# Editing a nanobody against a CoA-binding protein

The target was the CoA-binding protein of Ignavibacterium sp.

Target sequence: MNSKISIDSFLSKKNIAVVEVSSKGKGFGTAVFSHLKKNEFNVFGVNINGGIYENEKLYKSLTLMPEKIDAVVTVVPSVETEKVITEANELRIKDIWMQ

Starting nanobody, numbered sequentially along the chain: QVQLVESGGGLVQAGGSLRLSCAASGRDGIVLTMGWFRQAPGKEREFVAAIILFISRAYYADSVKGRFTISRDNAKNTVYLQMNSLKPEDTAVYYCAAGPFRPILLLTEGGYDYWGQGTQVTVSS

Predicted complex (target, then binder):
């Protein structure tokens, strides 16, 4: 019925970081980013080199993001992913999902 | 794709407890929610519990609220269903399900793309 209010107010206030999002539009992390954005989450993408994807700035780290991040979604550990996970732990972000 | 394997089912007396596990493997599908459904003989499969994996928020059917707890293990891609104060009415095959997060379908089968083969839970009087 009211499908545009698909997530409740609790979820809509959460800031989600996705690691990593490609400026070239490829990869599993980019697909997750796009899916969460489509479902109206506040979503921010990490790319260690920065860049832009679909007019969205990509951030080199969690601390450079314009909002406090509540949860991190990452796809399979890599060197870049490990650095962001360490940063998330230092920021005491407890909700980390690694697929 | 994504494969789901349930374990932990069995026979237990009323008032007892069981813990079901669902291990997810595979890399080619987005999995951001997981849940449990159950089907008793002669009945439609029904929603039991779901969890949003990245924010750790859980939802429960009214019939299990307060007795069952869904949780996840951050390190193992595994979701658990702790079932306490079991009743004969909880007897069913329990299915693990996984999907990409479809908010309006979260409490329905349509919210999930991947399904386990099920594990039998039998609660005796």
């Amino acid at each position: 019925m009211n499908s545009k209010i698909s997530i409740d107010s609790f979820l809509s206030k959460k800031n989600i970081a996705v690691v990593e999002v490609s400026s070239k539009g490829k990869g599993f992390g980019t697909a997750v980013f796009s899916h969460l954005k489509k479902n109206e989450f506040n979503v921010f993408g990490v790319n260690i080199n920065g860049g832009i994807y679909e007019n969205e700035k990509l951030y080199k780290s969690l601390t450079l993001m314009p909002e406090k991040i509540d949860a991190v979604v990452t796809v399979v550990p890599s060197v870049e992913t490990e650095k962001v996970i360490t940063e998330a732990n230092e920021l005491r972000i407890k909700d980390i999902w690694m697929q | 794709q994504v494969q789901l394997v349930e374990s932990g089912g069995g026979l237990v007396q009323a008032g007892g407890s069981l813990r079901l596990s669902c291990a997810a493997s595979g890399r080619d599908g987005i999995v951001l929610t997981m849940g449990w459904f159950r089907q008793a003989p002669g009945k439609e499969r029904e929603f039991v519990a779901a969890i949003i994996l990245f924010i750790s928020r859980a939802y429960y059917a009214d019939s299990v609220k307060g007795r069952f707890t869904i949780s996840r293990d951050n390190a193992k891609n595994t979701v658990y269903l702790q079932m306490n104060s079991l009743k004969p009415e909880d007897t069913a095959v329990y299915y693990c399900a996984a999907g990409p997060f479809r908010p309006i379908l979260l409490l329905t089968e349509g919210g999930y793309d991947y399904w386990g083969q099920g594990t039998q839970v039998t609660v005796s009087s």

All structures and effects were computed rather than measured, each effect resting on a model's rating of the predicted interface.

## Design 1: I30L, I55V and R57K

With I30L, I55V and R57K, predicted binding weakened, so the starting nanobody remained the reference. In the binder's CDR1 loop, Ile30 had nestled against target Phe28, Ala31 and Val32, whereas leucine reached Val32 and His35, perhaps because its different branching suited the patch less. In CDR2, Val55 added contact with target Leu11, while Lys57 lacked arginine's salt bridge to target Asp8.

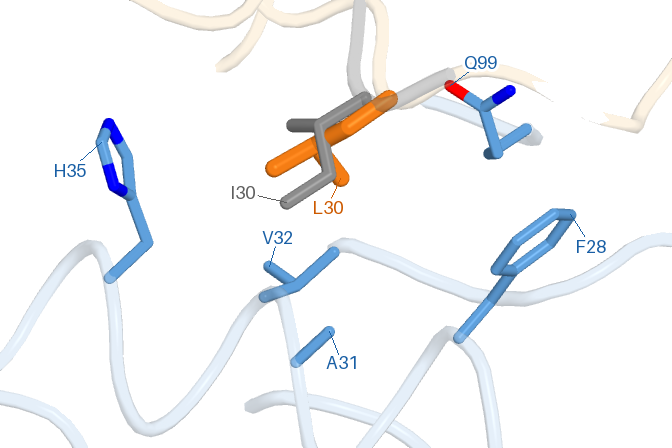
I30L near target Phe28, Ala31, Val32 and His35, with the old side chain gray, the new one orange and target residues blue. These views use one predicted model apiece and draw its polar contacts as dashes; a bond that most other predictions lack is treated as absent in the text.

## Design 2: V31I, T33E and P103K

The V31I, T33E and P103K variant outperformed the reference in predicted binding and replaced it. In CDR3, Pro103 had rested against target Ile7 and Asn39. Lysine lay against Asp8, hydrogen-bonded through its backbone to Asn39 and formed a salt bridge with Glu40, a plausible source of the gain. Binder Ile31 kept valine's backbone bonds to target Trp97 and Gln99, and position 33 still made no lasting contact. Binder Arg57 lost its salt bridge, which therefore seemed dispensable.

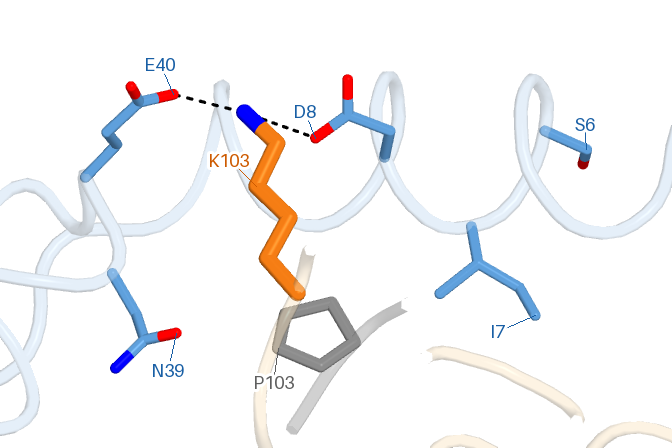
P103K beside target Ile7, Asp8, Asn39 and Glu40.

## Design 3: D28N, R57E and K103P

For this binder, D28N, R57E and K103P hindered predicted binding and were dropped. Restoring proline removed the contacts with target Asp8 and Glu40, supporting the idea that lysine suited this acidic neighborhood. The other edits may have contributed: binder Asn28 lost a faint contact with target Phe28, and binder Glu57 reversed a charge while staying against target Phe10.

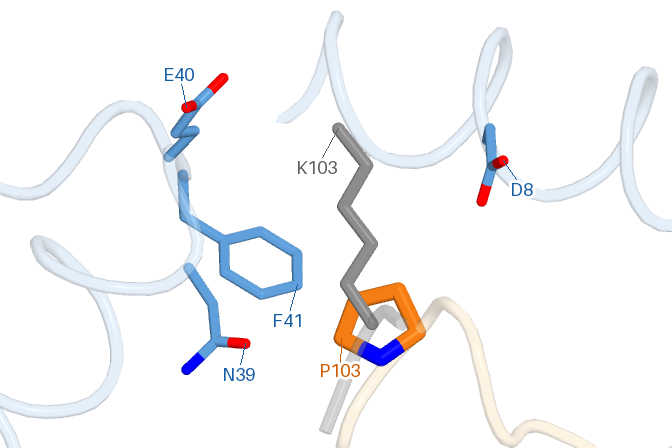
K103P with target Asp8, Asn39, Glu40 and Phe41.

## Design 4: I30L, I52E and F54L

The predicted outcome of I30L, I52E and F54L for target engagement was a large loss. The variant could not be placed reliably, leaving only the old contacts as clues. Binder Phe54 had sat among target Ile16, Leu36, Phe41, Val73 and Trp97, a hydrophobic cluster that leucine may have underfilled. I52E also put a charge where the binder had met target Leu11.

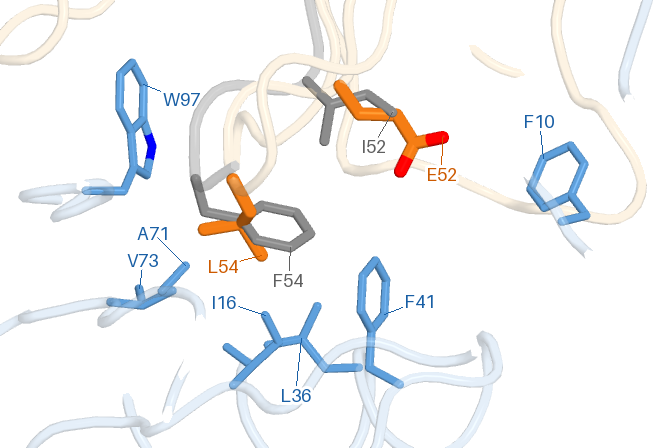
F54L and I52E with target Ile16, Leu36, Phe41, Val73 and Trp97.

## Design 5: I30Y, L106F and L107Y

With I30Y, L106F and L107Y, modelled binding weakened sharply, and no dependable pose emerged. Aromatic rings may have been too bulky where binder Ile30 had met the target's Phe28 patch, or where binder Leu106 had met target Lys4 and Ile7. Binder Leu107 had only grazed target Ser3 and Ile7.

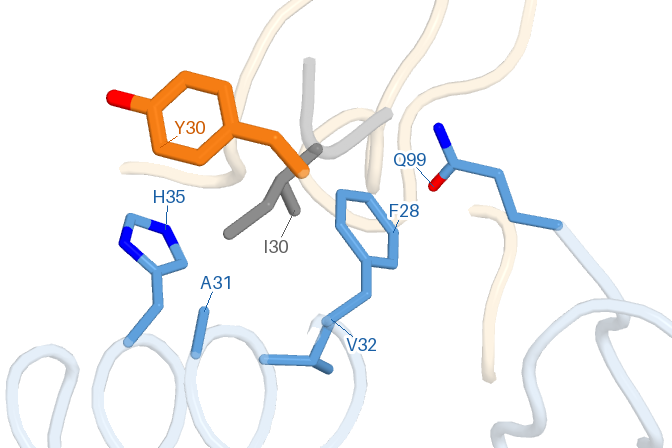
I30Y laid onto the reference pose, near target Phe28, Ala31 and Val32.

## Design 6: I104R, L106I and L107Y

The I104R, L106I and L107Y variant surpassed the reference in predicted binding, and all three CDR3 edits were carried forward. Binder position 104 exchanged a backbone hydrogen bond to target Lys4 for a salt bridge with Glu40. Binder Ile106 kept target Lys4 but lost Ile7, while the longer Tyr107 leaned on Lys4 and hydrogen-bonded to the backbone of target Asn2. Tyrosine's acceptance here pointed to I30Y or L106F as the trouble in design 5.

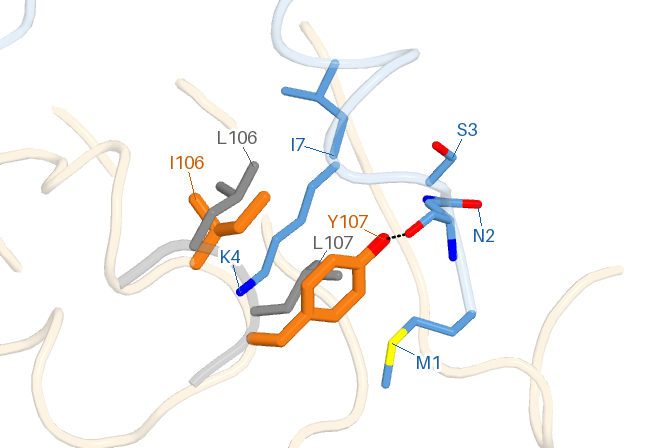
L107Y and L106I beside target Asn2, Ser3, Lys4 and Ile7.

## Design 7: L53M, R102H and I106V

For this binder, L53M, R102H and I106V hindered computed binding. Each position kept its target partners: Trp97 for 53, a light touch on His35 and Asn39 for 102, and Lys4 for 106. Elsewhere, binder Ile55 left target Asp95 and binder Lys103 lost its salt bridge, but the contacts did not clearly explain the decline.

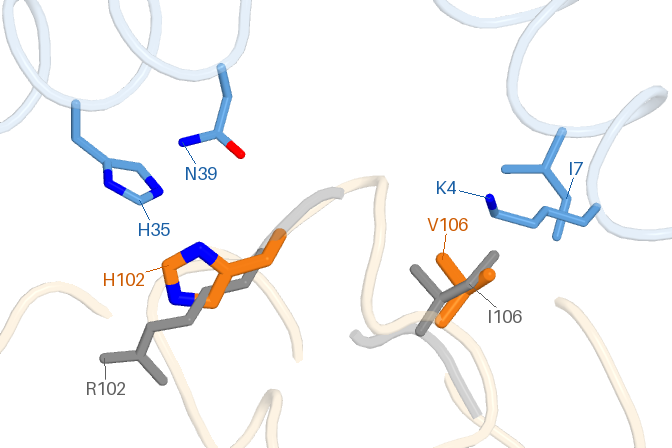
I106V and R102H with target Lys4, Ile7, His35 and Asn39.

## Design 8: I31L, R57V and I106D

The modelled outcome of I31L, R57V and I106D was a large loss of engagement. The nanobody adopted a different pose, in which Leu31 lacked the backbone bonds to target Trp97 and Gln99. Binder position 57 moved from target Phe10 to Ile5 and Ile7, and binder Asp106 lost target Lys4 despite their opposite charges. The lost backbone bonds had probably helped align CDR1.

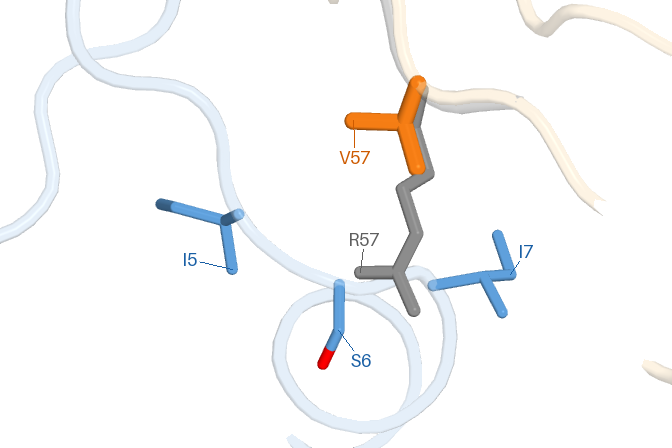
R57V near target Ile5, Ser6 and Ile7, with the old binder laid onto the new pose.

## Design 9: I30E, I31K and L53S

With I30E, I31K and L53S, predicted binding fell steeply, and the pose was uncertain. Binder Ile30 had covered the target's Phe28 patch, while binder Ile31 and Leu53 had lain against target Gln99 and Trp97, respectively. Charged and polar groups are costly to remove from water, so they probably suited these positions poorly.

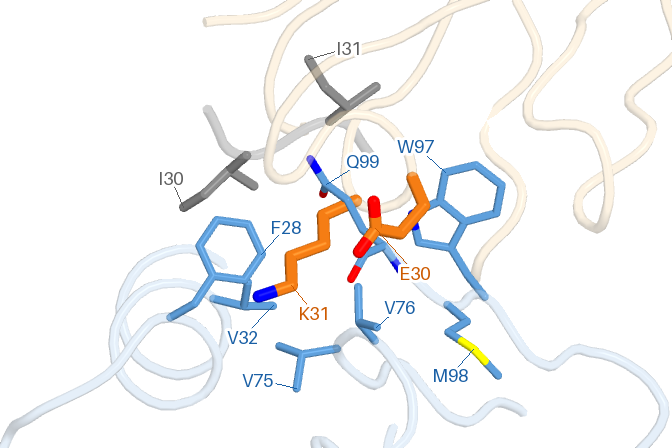
I30E and I31K laid onto the reference pose, near target Phe28, Val32, Trp97 and Gln99.

## Design 10: I55R, R104L and Y107T

The I55R, R104L and Y107T variant greatly underperformed the reference in predicted binding. Binder Ile55 had touched target Phe10, Lys14 and Asp95. Arginine formed a salt bridge with Asp95 but also approached the positive Lys14, which may have offset the benefit. The pose shifted, binder Leu104 could not pair with target Glu40, and binder Thr107 lost tyrosine's hold on target Asn2 and Lys4.

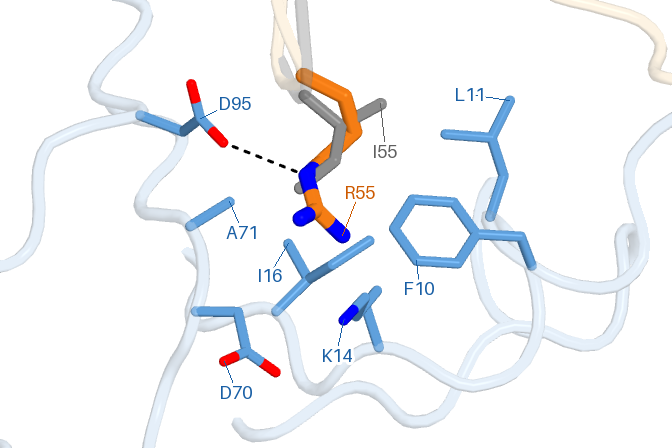
I55R among target Phe10, Leu11, Lys14 and Asp95.

## Design 11: Y59S, R102T and K103H

For this binder, Y59S, R102T and K103H severely hindered predicted binding. Binder Tyr59 had rested on target Asn2 and Ile7, but serine scarcely reached Ile7. Binder His103 lost lysine's bonds to target Asn39 and Glu40, while position 102 remained marginal. The shorter side chains at 59 and 103 plausibly loosened both CDR2 and CDR3.

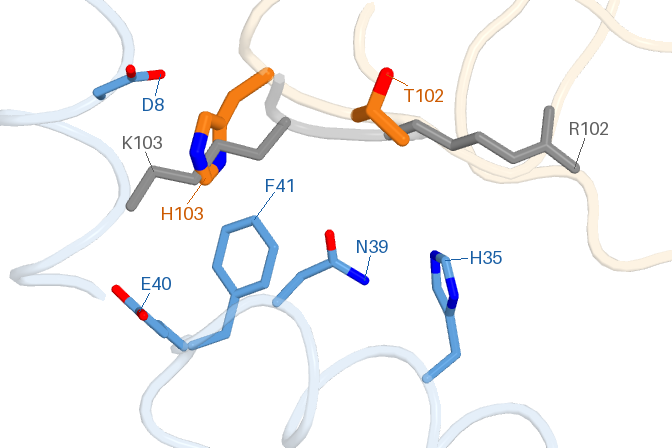
K103H and R102T near target Asp8, His35, Asn39 and Glu40.

## Design 12: I31L, R57S and R102N

The computed outcome of I31L, R57S and R102N for engagement was a large loss. In a shifted pose, binder Gly29 and Leu31 both lost their backbone bonds to the target strand ending at Gln99. Binder Ser57 left target Phe10 for Ile5, and binder Asn102 merely brushed target Asn39. Design 8 had also combined I31L with removal of Arg57, so either change might have displaced the nanobody.

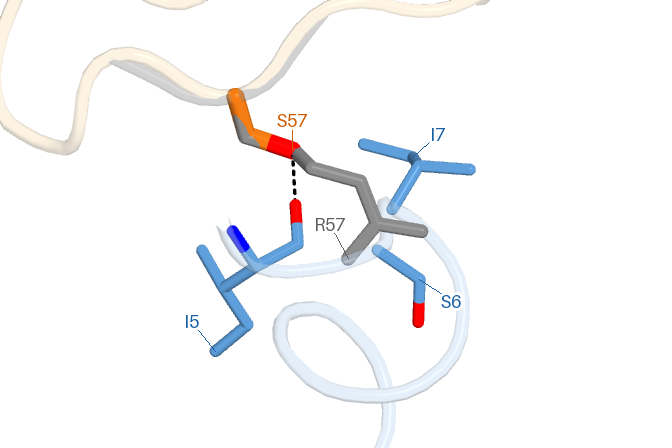
R57S near target Ile5, Ser6 and Ile7, with the old binder superimposed on the new pose.

## Design 13: I55V, S56D and R104K

With I55V, S56D and R104K, predicted binding held steady, and design 6 remained the reference. Binder Val55 kept target Phe10 and Lys14. Binder Asp56 replaced a hydrogen bond to target Asp95 with a nearby like charge, and binder Lys104 lost the bridge to target Glu40. Either those polar links mattered little, or new contacts from binder Asn74 to target Ile96 and Trp97 compensated.

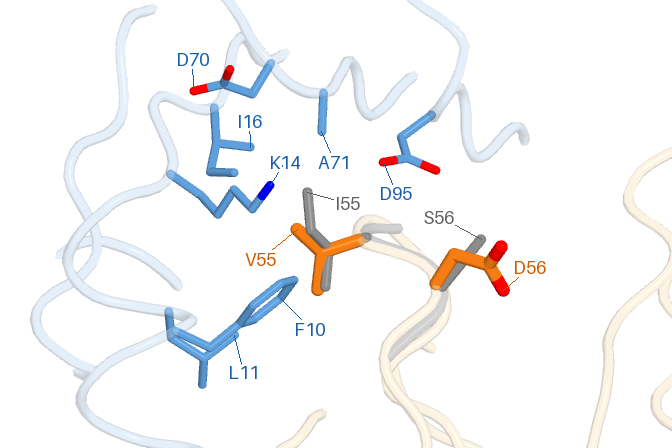
I55V and S56D beside target Phe10, Lys14 and Asp95.

## Design 14: R27D, L53A and R104D

The R27D, L53A and R104D variant fell far short of the reference in modelled binding. In its different pose, binder Asp27 lost target Val76, binder Ala53 lost target Trp97, and binder Asp104 lost target Glu40. Alanine was probably too small to cover the tryptophan ring, and Glu40 may have repelled an aspartate at 104.

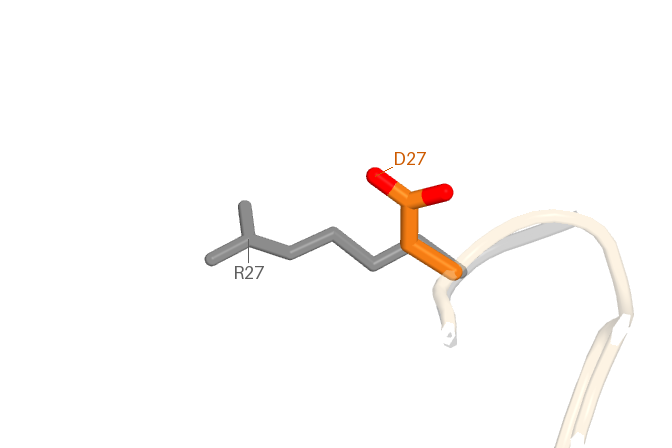
R27D with the old binder laid onto the new pose and no target residue close enough to draw.

## Design 15: I30T, F54V and I55S

For this binder, I30T, F54V and I55S greatly hindered predicted binding and left no trustworthy pose. Each edit removed nonpolar surface: from the target's Phe28 patch at binder position 30, from the cluster around target Phe41 at 54, and from beside target Phe10 and Lys14 at 55. Poorer hydrophobic packing was the likely cause, though no single edit could be blamed.

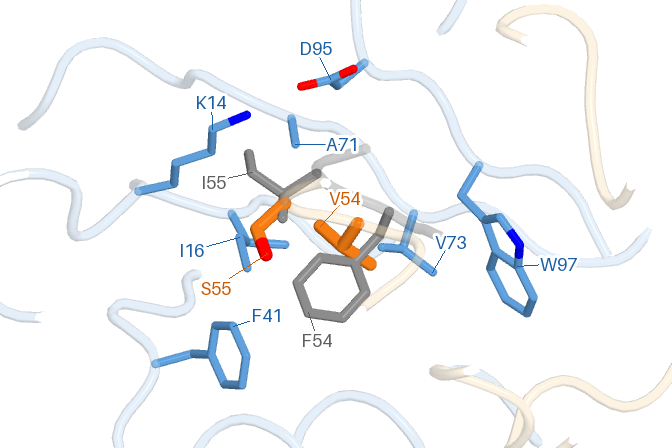
F54V and I55S with target Lys14, Ile16, Phe41, Val73 and Trp97.

## Design 16: I55L, R102Y and I106L

The predicted outcome of I55L, R102Y and I106L for engagement was an improvement, making this the reference. Binder Leu55 kept target Phe10 and Lys14 and traded Asp95 for the nonpolar Ile16. Binder Tyr102 settled against target His35, which arginine had only skimmed, and binder Leu106 regained target Ile7. Binder Lys103 gave up its salt bridge, instead bonding to the backbone of target Glu40 and lying along Leu11 and Phe41. Together, these changes suggested that fuller packing produced the gain.

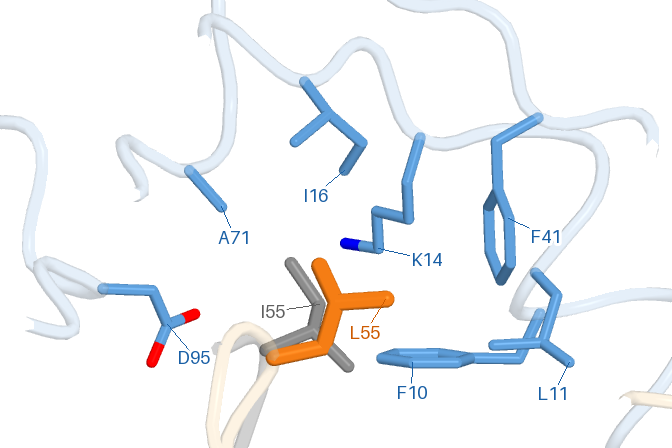
I55L among target Phe10, Lys14, Ile16 and Asp95.

## Design 17: G29E, L55F and F101W

With G29E, L55F and F101W, computed binding weakened greatly, and the nanobody could not be positioned with confidence. Binder Gly29 had bonded through its backbone to target Gln99, possibly in a conformation that disfavors a side chain. The larger rings may also have crowded the interface, where binder Leu55 had met target Ile16 and binder Phe101 had met target Leu11 and Phe41.

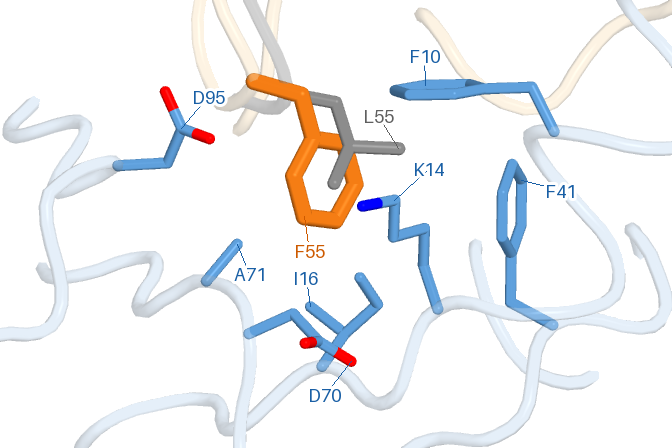
L55F laid onto the reference pose, near target Phe10, Lys14 and Ile16.

## Design 18: L55F, F101Y and Y102F

The L55F, F101Y and Y102F variant trailed the reference by a wide margin in predicted binding. Binder Phe55 gained target Leu11 and Ala71 but lost Phe10, and neighboring Ser56 lost its bond to target Asp95. Binder Tyr101 and Lys103 both left target Leu11, while binder Phe102 stayed on target His35. Extra bulk at 55 or a hydroxyl in the nonpolar site at 101 may have disturbed the fit.

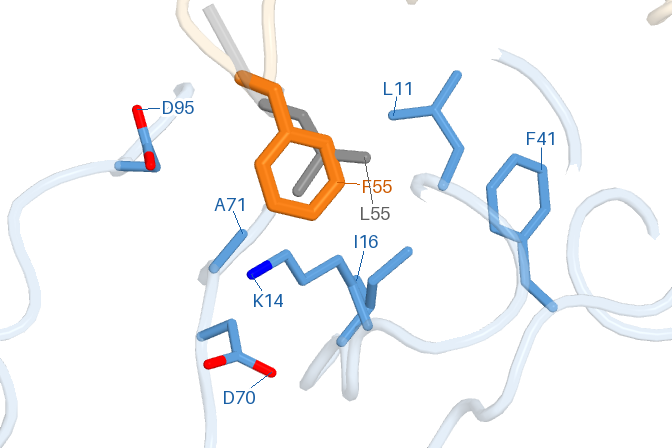
L55F beside target Leu11, Lys14, Ile16 and Ala71.

## V31I, T33E, I55L, R102Y, P103K, I104R and L107Y together

Design 16 was the best overall, with a confidently modelled interface and far better predicted binding than the starting nanobody. It accumulated the edits of designs 2, 6 and 16, with position 106 returning to its original leucine.

Final sequence: QVQLVESGGGLVQAGGSLRLSCAASGRDGIILEMGWFRQAPGKEREFVAAIILFLSRAYYADSVKGRFTISRDNAKNTVYLQMNSLKPEDTAVYYCAAGPFYKRLLYTEGGYDYWGQGTQVTVSS

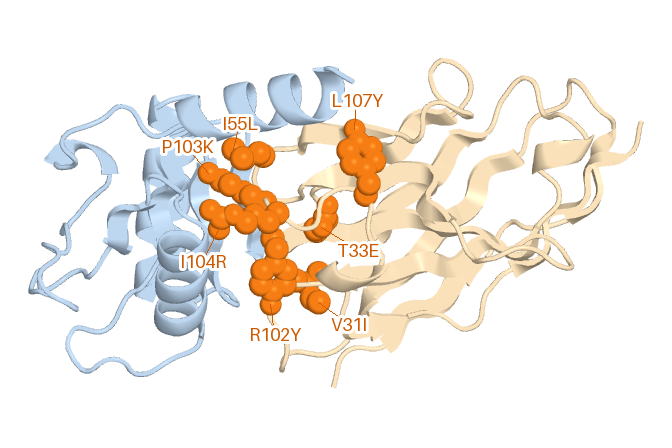
The whole final complex, with the target pale blue, the binder pale orange and side chains that differ from the start as orange spheres.

## What this target wants from a binder

The predictions favored a closely fitted hydrophobic center. Binder Phe54 occupied the cluster of target Ile16, Leu36, Phe41, Val73 and Trp97. Around it, binder Ile52 and Phe101 covered target Leu11, binder Leu53 covered target Trp97, and a medium aliphatic residue at 55, leucine in the best design, lay beside target Phe10 and Lys14. In CDR1, they favored Ile30 on target Phe28, Ala31 and Val32, with binder Gly29 and Ile31 making backbone bonds to the target's terminal strand.

At the rim, the favored side chains were long or aromatic: binder Arg57 on target Phe10, binder Tyr59, Leu106 and Tyr107 around target Ile7, binder Tyr102 on target His35, and the positive binder Lys103 and Arg104 near target Glu40. Individual salt bridges appeared less important than packing, since several disappeared in designs predicted to be equal or better.

The predictions disfavored designs that shrank the central hydrophobic residues or made them polar, enlarged binder positions 29, 55 or 101, replaced Ile30, or combined Leu31 with loss of Arg57. Because every design carried three edits, these preferences remained inferences from combinations.